# Mutating a nanobody against a type VI secretion protein

Target, a type VI secretion protein from Enterobacterales (possibly one domain of it): MRVSAKSEYSAEQYIKNYALSVCVAKGYNSKEVKDDASAAARGYLEFGDYPLAAHSAVRKVVDEFLAKTYSSQSGEPMTLAKCIDVYHSAELGKIVKQYKGKEDG

Starting nanobody binder, numbered sequentially along its chain: QVQLQESGGGLVQAGGSLRLSCAASGFTVRNSINGWYRQAPGKEREFVAAIYFLGRTKYADSVKGRFTISRDNAKNTVYLQMNSLKPEDTAVYYCAAFRFLDHDLEDYWGQGTQVTVSS

The predicted pose of the binder on its target:
């Protein structure tokens, strides 16, 4: 008998979690943060059902968001805000719609 | 620098077998997702097989049961065992790597190896 503290994510949730994790991994400079986020991204990709081509498309969207200039009066890079914006973005939503139900790896 | 080099292609009779190899340098195959893709003349590149971090495999329906992807971490090499080959398997076969180590999140491709299956 198993007690679970966490249910499985849907396929859509896995790829969106992947997008967030990749954004943190690429956007932060700390080795600790990059290693942790990269491990998360690997897990969400490993257990998800979207094809590898969809994950490649997600990485391109992440790069686009990380390249944006966000305003901060104190000079912060606003990386976390960019990554939250990626998660909720129309661009990510288009990938999710485009690849829904496709299982070509 | 990251490189992938395919080998093992050639001419084979229908019903025969080939084993393709993809030797990787500049990264460890254990730390990537590896795939095989193929492209026949005048057609789009199509997915063949992938092996994931924990060893889960996926195959295109057209090759399922005939092809097996595997990984030899000691040789830093990915294989595609192709059995019961058909003329429609004729294509250039490409090895791909999808990396998540060293914070390098890029797709890498080999140059391809020709597989020709005669009737």
């Amino acid at each position: 008998m198993r007690v679970s503290a966490k249910s499985e994510y849907s396929a859509e949730q896995y790829i969106k979690n992947y997008a967030l994790s990749v954004c943190v991994a690429k956007g932060y400079n700390s080795k600790e943060v990059k290693d942790d986020a990269s491990a998360a991204a690997r897990g969400y990709l490993e257990f998800g059902d979207y094809p590898l081509a969809a994950h490649s498309a997600v990485r391109k969207v992440v790069d686009e968001f990380l390249a944006k200039t966000y305003s901060s009066q104190s000079g912060e890079p606003m990386t976390l805000a960019k990554c939250i914006d990626v998660y909720h973005s129309a661009e990510l939503g288009k990938i999710v719609k485009q690849y829904k139900g496709k299982e070509d790896g | 620098q990251v490189q992938l080099q395919e080998s093992g292609g050639g001419l084979v009779q229908a019903g025969g077998s080939l084993r393709l190899s993809c030797a990787a340098s500049g990264f460890t195959v254990r730390n990537s997702i590896n795939g095989w893709y193929r492209q026949a003349p005048g057609k789009e590149r199509e997915f063949v097989a992938a092996i994931y971090f924990l060893g889960r495999t996926k195959y295109a329906d057209s090759v399922k049961g005939r092809f097996t992807i595997s990984r030899d971490n000691a040789k830093n090499t990915v294989y595609l065992q192709m059995n019961s080959l058909k003329p429609e398997d004729t294509a250039v076969y490409y090895c791909a790597a999808f990396r998540f180590l060293d914070h390098d999140l890029e797709d890498y491709w080999g140059q391809g190896t020709q597989v020709t299956v005669s009737s």

All structures and outcomes here are computed, so each verdict reflects a prediction rather than a measured affinity.

## Design 1

Binder Arg56, in CDR2, hydrogen-bonds to the backbone of target Glu46 and Gly48. What does Arg56Phe do?

The mutant is predicted to bind worse than the starting design, which remains the running best. No reliable pose emerges, but a phenyl ring cannot donate those hydrogen bonds, a plausible cause.

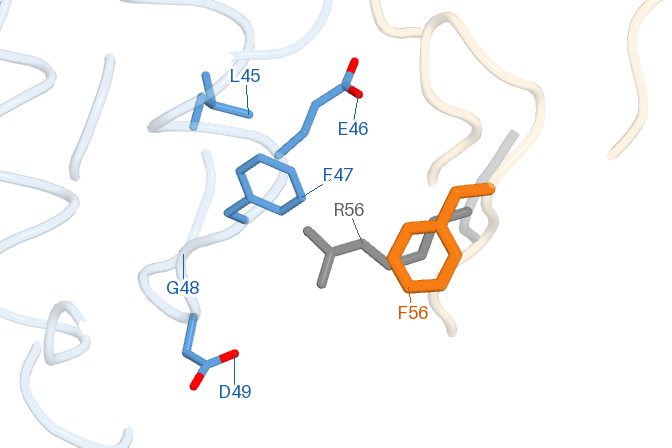
Arg56Phe near target Glu46 and Gly48, with the old side chain gray, the new one orange and target residues blue. Dashes in these pictures mark polar contacts in a single prediction; the text counts only contacts that most of the models share.

## Design 2

Binder Phe53, also in CDR2, rests against target Arg42 and makes a backbone hydrogen bond to Glu46. How does Phe53Asn/Arg56Tyr fare, replacing both it and the hydrogen-bonding arginine?

Computed binding goes down sharply, and the binder's placement is uncertain. Losing aromatic packing may compound the loss of arginine.

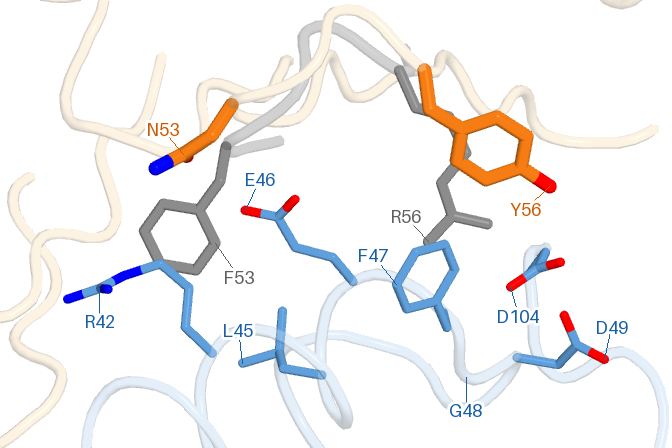
Phe53Asn/Arg56Tyr near target Arg42, Glu46 and Gly48.

## Design 3

Binder Ile33 (CDR1) touches target Leu45 and Leu52. Binder Leu54 (CDR2) touches target Glu46 and Phe47, with a backbone hydrogen bond to the former. What follows from Ile33Val/Leu54Asp?

Predicted binding is reduced, with no dependable pose. Aspartate may be repelled by target Glu46, though this pair does not separate the two effects.

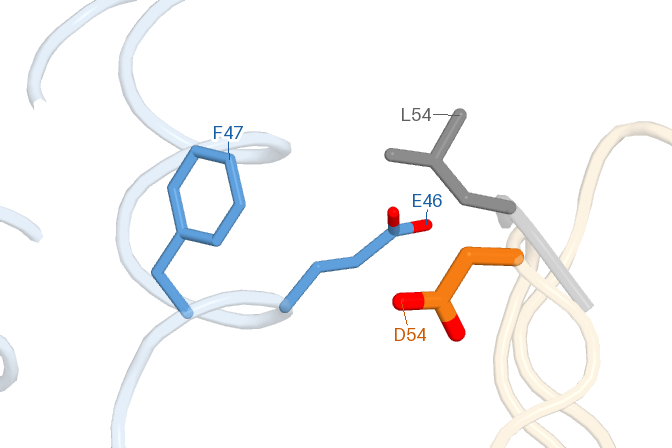
Leu54Asp beside target Glu46 and Phe47.

## Design 4

In CDR2, binder Tyr52 lies against target Leu45, Glu46 and Leu52, while binder Lys58 grazes target Gly48, Asp49, Tyr50 and Gly105. What is the effect of Tyr52Val/Lys58Val?

The pair is predicted to be strongly deleterious. Its contacts cannot be assigned, but valine is probably too short to cover the surface that tyrosine spans.

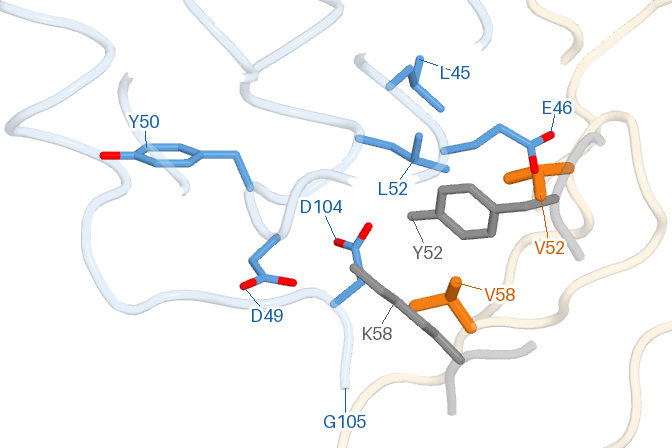
Tyr52Val/Lys58Val with target Leu45, Glu46, Asp49 and Leu52.

## Design 5

Binder Phe100, in CDR3, contacts target Tyr18, Arg42 and Leu45, sharing that arginine with binder Phe53. How does Phe53Asp/Phe100Tyr compare with the running best?

It is inferior by the score and has no well-defined pose. Aspartate could pair with target Arg42, but lost ring packing or the added hydroxyl may outweigh that attraction.

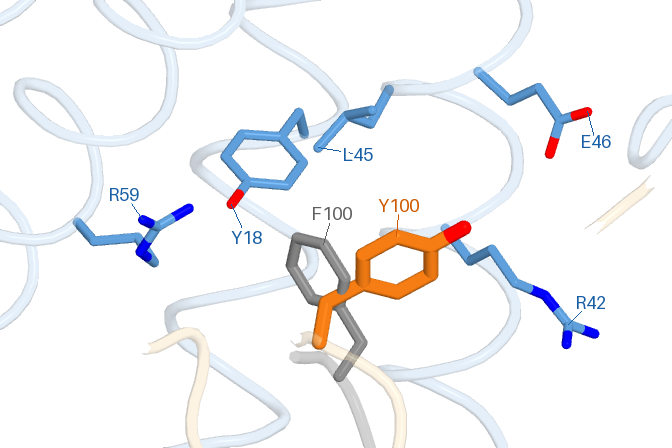
Phe100Tyr among target Tyr18, Arg42 and Leu45.

## Design 6

Binder Leu105 (CDR3) meets target Val22 and Lys26 and forms a backbone hydrogen bond to Arg59; binder Ile33 sits on target Leu45 and Leu52. What happens with Ile33Leu/Leu105Glu?

Computed binding goes down, leaving no trustworthy pose. Placing a carboxylate against nonpolar target Val22 is one possible cost, even with a lysine nearby.

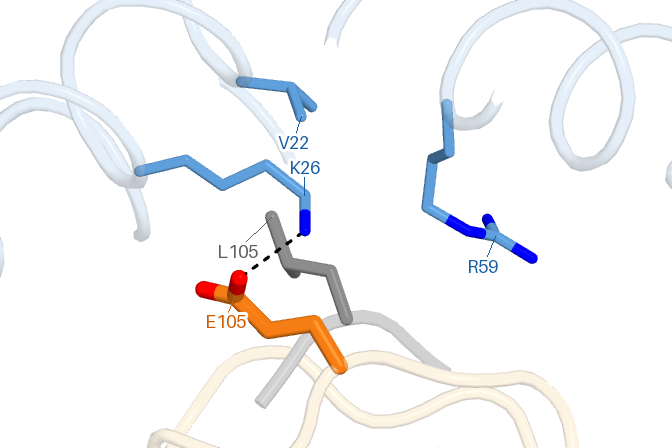
Leu105Glu near target Val22, Lys26 and Arg59.

## Design 7

Binder Leu101, in CDR3, only brushes target Arg42. Does Leu101Ala matter?

Predicted binding is essentially unchanged, and the mutation is not kept. Ala101 has no persistent target contact, while binder Phe53 gains packing against target Glu46. The leucine apparently contributes little.

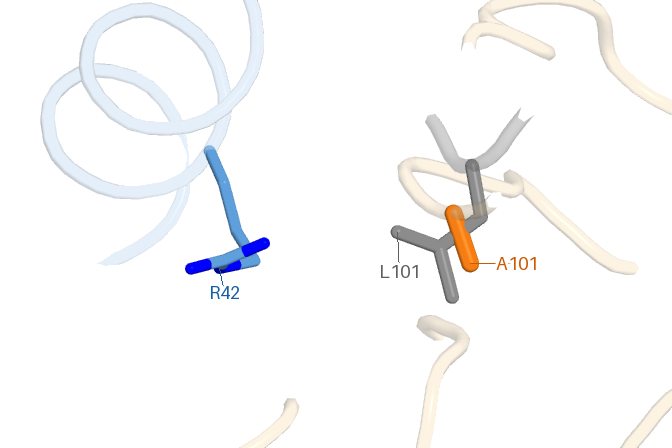
Leu101Ala beside target Arg42.

## Design 8

Binder His103 (CDR3) lies against target Lys34 and Asp35 and hydrogen-bonds to Asp35 and Ser38. What comes of Phe100Ile/His103Asp, which also removes the ring touching target Tyr18, Arg42 and Leu45?

The pair is predicted to be about neutral, so the starting design stays. Ile100 contacts target Arg42 and Leu45 and adds a backbone hydrogen bond to Arg42. Asp103 holds no lasting contact, and binder Asp102 approaches the like-charged target Asp35. Gains and losses may cancel.

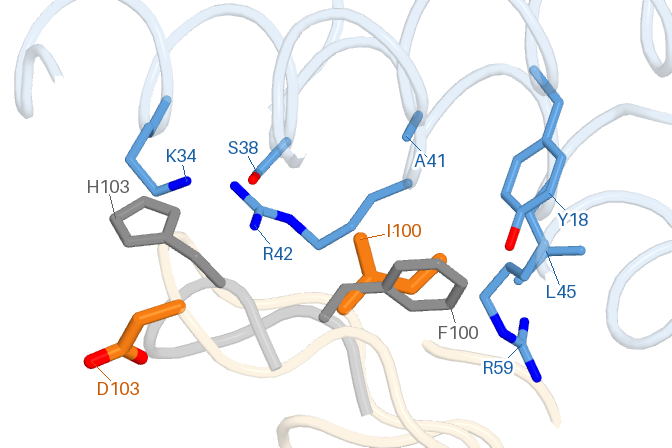
Phe100Ile/His103Asp with target Lys34, Ser38, Arg42 and Leu45.

## Design 9

Between them, binder Tyr52 and Leu54 cover target Leu45, Glu46, Phe47 and Leu52. How does Tyr52Asn/Leu54Asn perform?

It is predicted to bind far worse, and no clear pose is found. Small polar amides are probably poor substitutes for larger side chains on this mostly nonpolar patch.

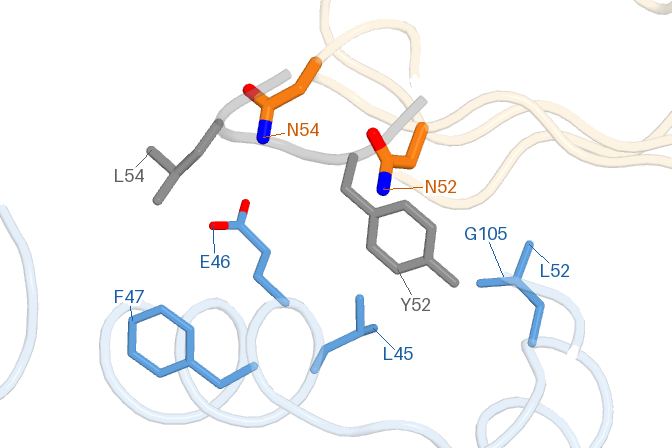
Tyr52Asn/Leu54Asn near target Leu45, Glu46, Phe47 and Leu52.

## Design 10

Phe53Pro/Phe100Leu replaces both binder rings that rest on target Arg42. Which way, if any, does computed binding move?

It goes down, with the complex too uncertain to inspect. Proline restricts the backbone and lacks an amide hydrogen, so it may disturb the hydrogen bond to target Glu46; the leucine's share is unknown.

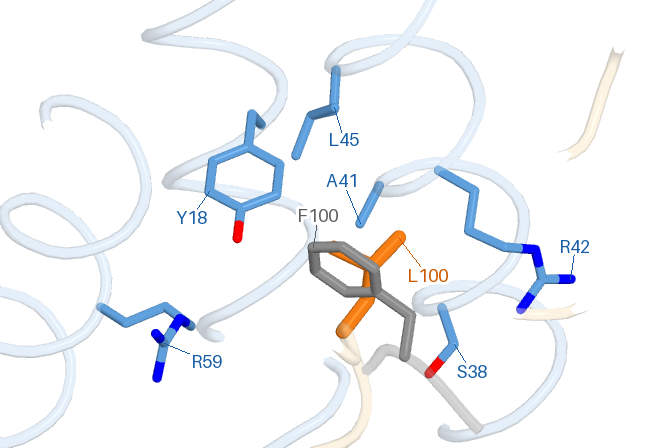
Phe100Leu among target Tyr18, Arg42 and Leu45.

## Design 11

Phe100Val/Leu101Ala shrinks two binder neighbors, the first touching target Tyr18, Arg42 and Leu45, the second skimming Arg42. What is the result?

Predicted binding is improved, and this becomes the running best. Val100 nestles against target Ala41 and Arg42, and Ala101 makes a backbone hydrogen bond to target Ser38. Binder Glu106 gains a salt bridge to target Lys26, and binder Phe53 gains packing with target Glu46.

In exchange, binder Tyr52 and His103 lose packing with target Leu45 and Asp35, respectively, and binder Asp102 nears that aspartate. Since Leu101Ala alone is neutral, the valine or the combination probably lets CDR3 settle more favorably.

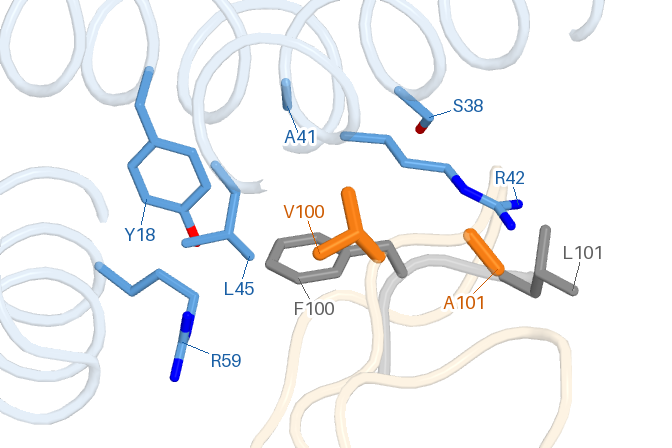
Phe100Val/Leu101Ala with target Ser38, Ala41 and Arg42.

## Design 12

Binder Phe53 now covers target Arg42, Leu45 and Glu46. Binder Asp107 (CDR3) hydrogen-bonds to target Ser56 and forms a salt bridge with Arg59. What does Phe53Asp/Asp107Arg do?

Computed binding goes down steeply, and the pose shifts. Asp53 keeps its backbone hydrogen bond and forms a salt bridge with target Arg42, but Arg107 merely grazes target Gly105. Despite new CDR2 contacts, some packing on target Lys26, Ala41 and Leu52 is lost. Charge reversal opposite target Arg59 is a likely contributor.

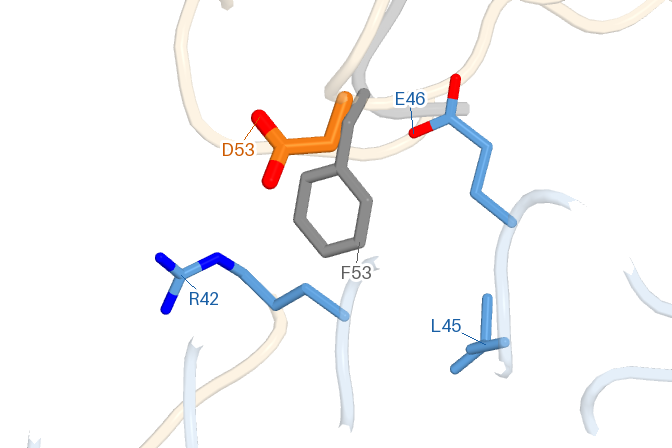
Phe53Asp near target Arg42, Leu45 and Glu46.

## Design 13

Binder Phe98, in CDR3, leans on target Leu52. How does Phe98Ile fare?

The mutation is predicted to be deleterious. Ile98 still touches the same leucine, so the contacts do not explain the drop; the broader ring may simply fit better.

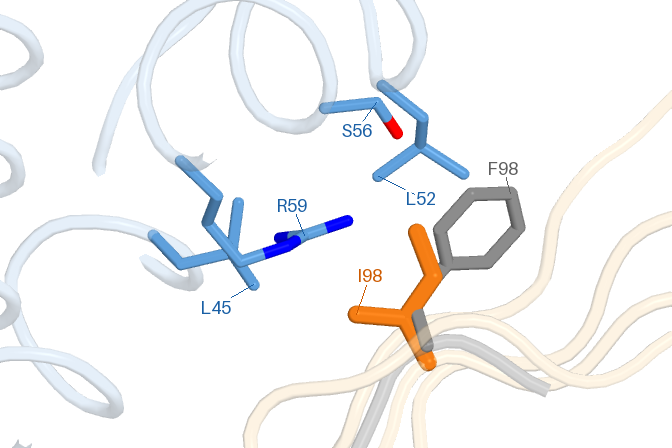
Phe98Ile beside target Leu52.

## Design 14

Binder Leu54 contacts target Glu46 and Phe47, and binder Ala101 has a backbone hydrogen bond to target Ser38. What follows from Leu54Phe/Ala101Leu?

This design is inferior to the running best by the score. Phe54 keeps its contacts with target Glu46 but loses Phe47, and Leu101 only brushes target Ser38 and Arg42. Binder Tyr52 regains target Leu45, while binder Phe53 loses packing with target Glu46. Either larger side chain could be hindering the fit.

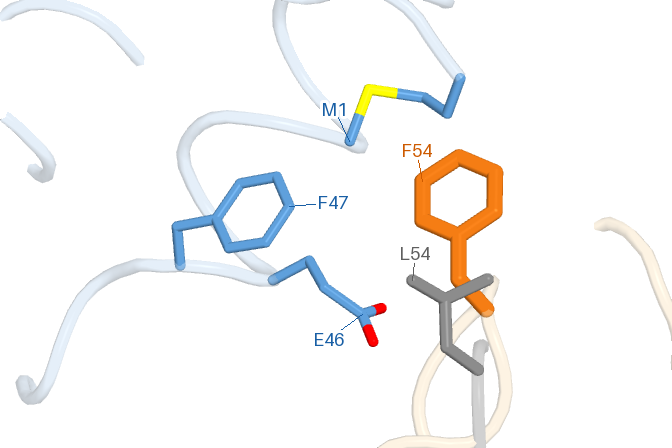
Leu54Phe with target Glu46 and Phe47.

## Design 15

Binder Ile33 rests on target Leu45 and Leu52. What does Ile33Leu do on its own?

Predicted binding is about unchanged, and the running best stands. Leu33 touches both leucines, as might be expected of an equally sized nonpolar residue. Binder Tyr52 loses target Leu52, perhaps offset by binder Asp102 moving away from target Asp35.

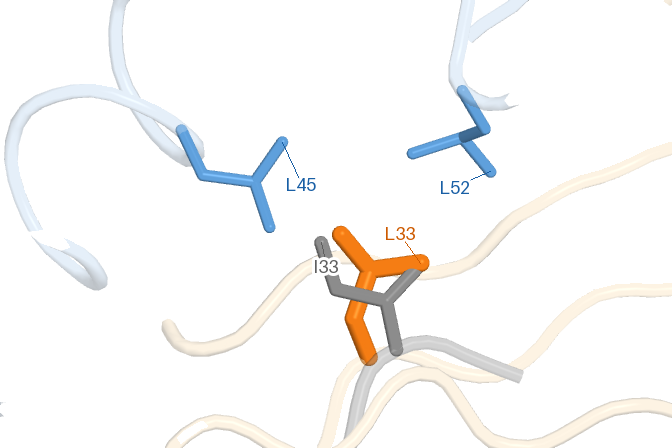
Ile33Leu beside target Leu45 and Leu52.

## Design 16

In CDR1, binder Asn31 makes glancing contact with target Arg42, and binder Ile33 still meets the two target leucines. How does Asn31Gly/Ile33Val compare?

It is predicted to bind far better and becomes the running best. Gly31 has no stable target contact, and Val33 keeps both leucines. Binder Leu105 gains packing with target Val22 and binder Glu106 a salt bridge to target Arg59, while binder framework residue Phe47 loses target Gly105. A less bulky CDR1 may help CDR3 seat itself, though neither mutation can be credited alone.

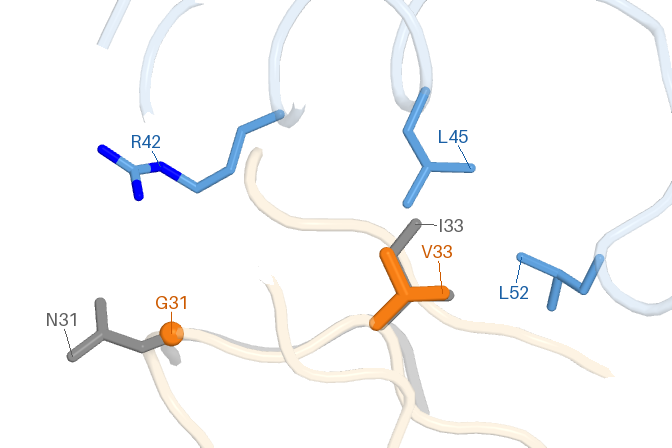
Asn31Gly/Ile33Val near target Arg42, Leu45 and Leu52.

## Design 17

Binder Ala50, in CDR2, only just reaches target Leu52. What is the effect of Ala50Val?

Predicted binding is greatly reduced. Val50 now presses on that leucine, but binder Tyr52 trades it for target Leu45, and the recently gained CDR3 contacts with target Val22 and Arg59 disappear. The extra bulk seems to displace more useful interactions.

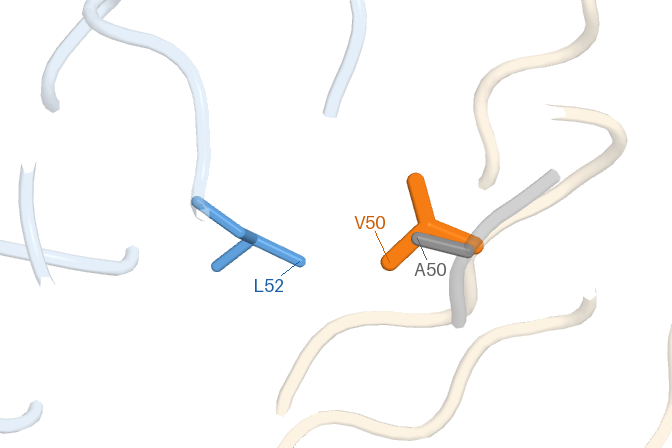
Ala50Val beside target Leu52.

## Design 18

What if the same binder alanine, at the edge of target Leu52, takes an aromatic side chain through Ala50Trp?

The design is far inferior by the score. Trp50 contacts target Leu52 and Asp104, and binder Lys58 gains a salt bridge to the latter. However, binder Val33, Tyr52 and Leu105 lose packing with target Leu45, Glu46 and Val22, respectively. Both substitutions suggest that position 50 has little room to spare.

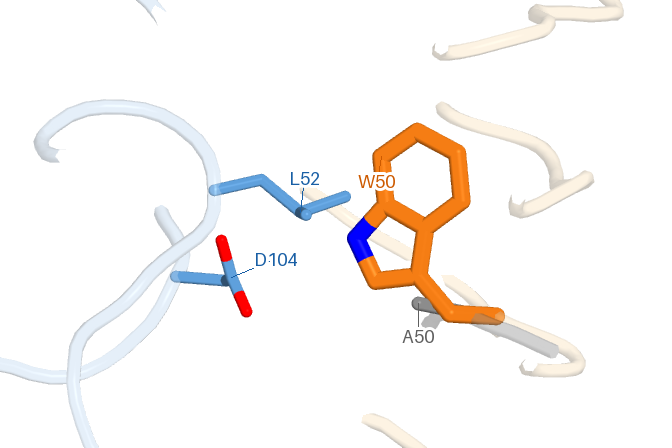
Ala50Trp with target Leu52 and Asp104.

## Design 19

Binder Leu105 lies against target Val22, Ala25 and Lys26, with a backbone hydrogen bond to Arg59. What does Leu105Ile change?

Computed binding goes up, and the mutation is kept. Ile105 contacts target Val22, Lys26 and Arg59, and its backbone hydrogen bond switches to Lys26, which loses its salt bridge with binder Glu106. Branching closer to the backbone may suit this helical surface better.

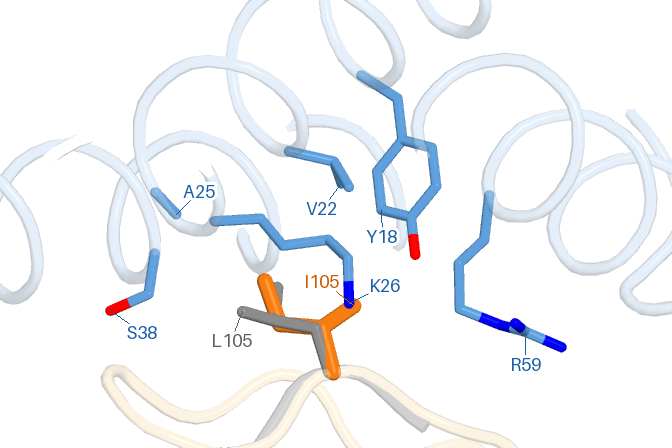
Leu105Ile among target Val22, Ala25, Lys26 and Arg59.

## The final design and what the target favors

The overall best carries Asn31Gly/Ile33Val/Phe100Val/Leu101Ala/Leu105Ile. It is predicted to bind far better than the starting design, with a confidently modelled interface.

Final sequence: QVQLQESGGGLVQAGGSLRLSCAASGFTVRGSVNGWYRQAPGKEREFVAAIYFLGRTKYADSVKGRFTISRDNAKNTVYLQMNSLKPEDTAVYYCAAFRVADHDIEDYWGQGTQVTVSS

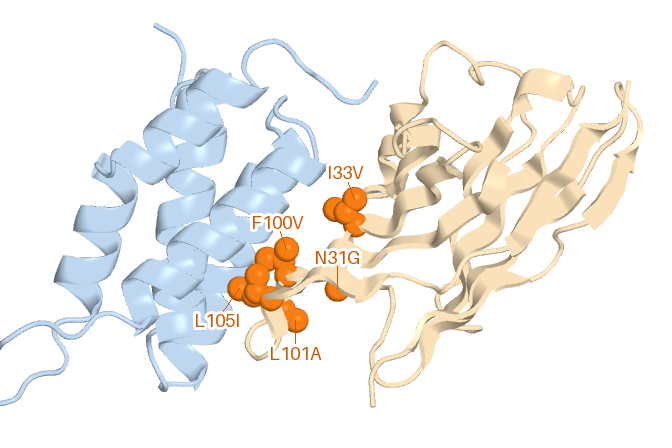
The final complex, with the target pale blue, the binder pale orange and side chains that differ from the start as orange spheres.

Around target Leu45, Glu46 and Leu52, the predictions favor nonpolar packing: a compact valine at binder position 33 (together with Gly31), aromatic rings at 52, 53 and 98, and leucine at 54. The evidence for 52, 53 and 54 comes only from paired mutations. Binder Arg56 adds a hydrogen bond to the target backbone, and binder position 50 does best when small.

Along CDR3, the predictions favor the small Val100/Ala101 pair near target Ala41 and Arg42, and binder Ile105 against target Val22 and Lys26. The acidic binder residues Glu106 and Asp107 complement target Arg59.

The predictions argue against enlarging binder Ala50 or replacing Arg56 with an aromatic residue. Less directly, they disfavor small polar or acidic residues at binder positions 52 to 54, an acid at 105 and a positive charge at 107.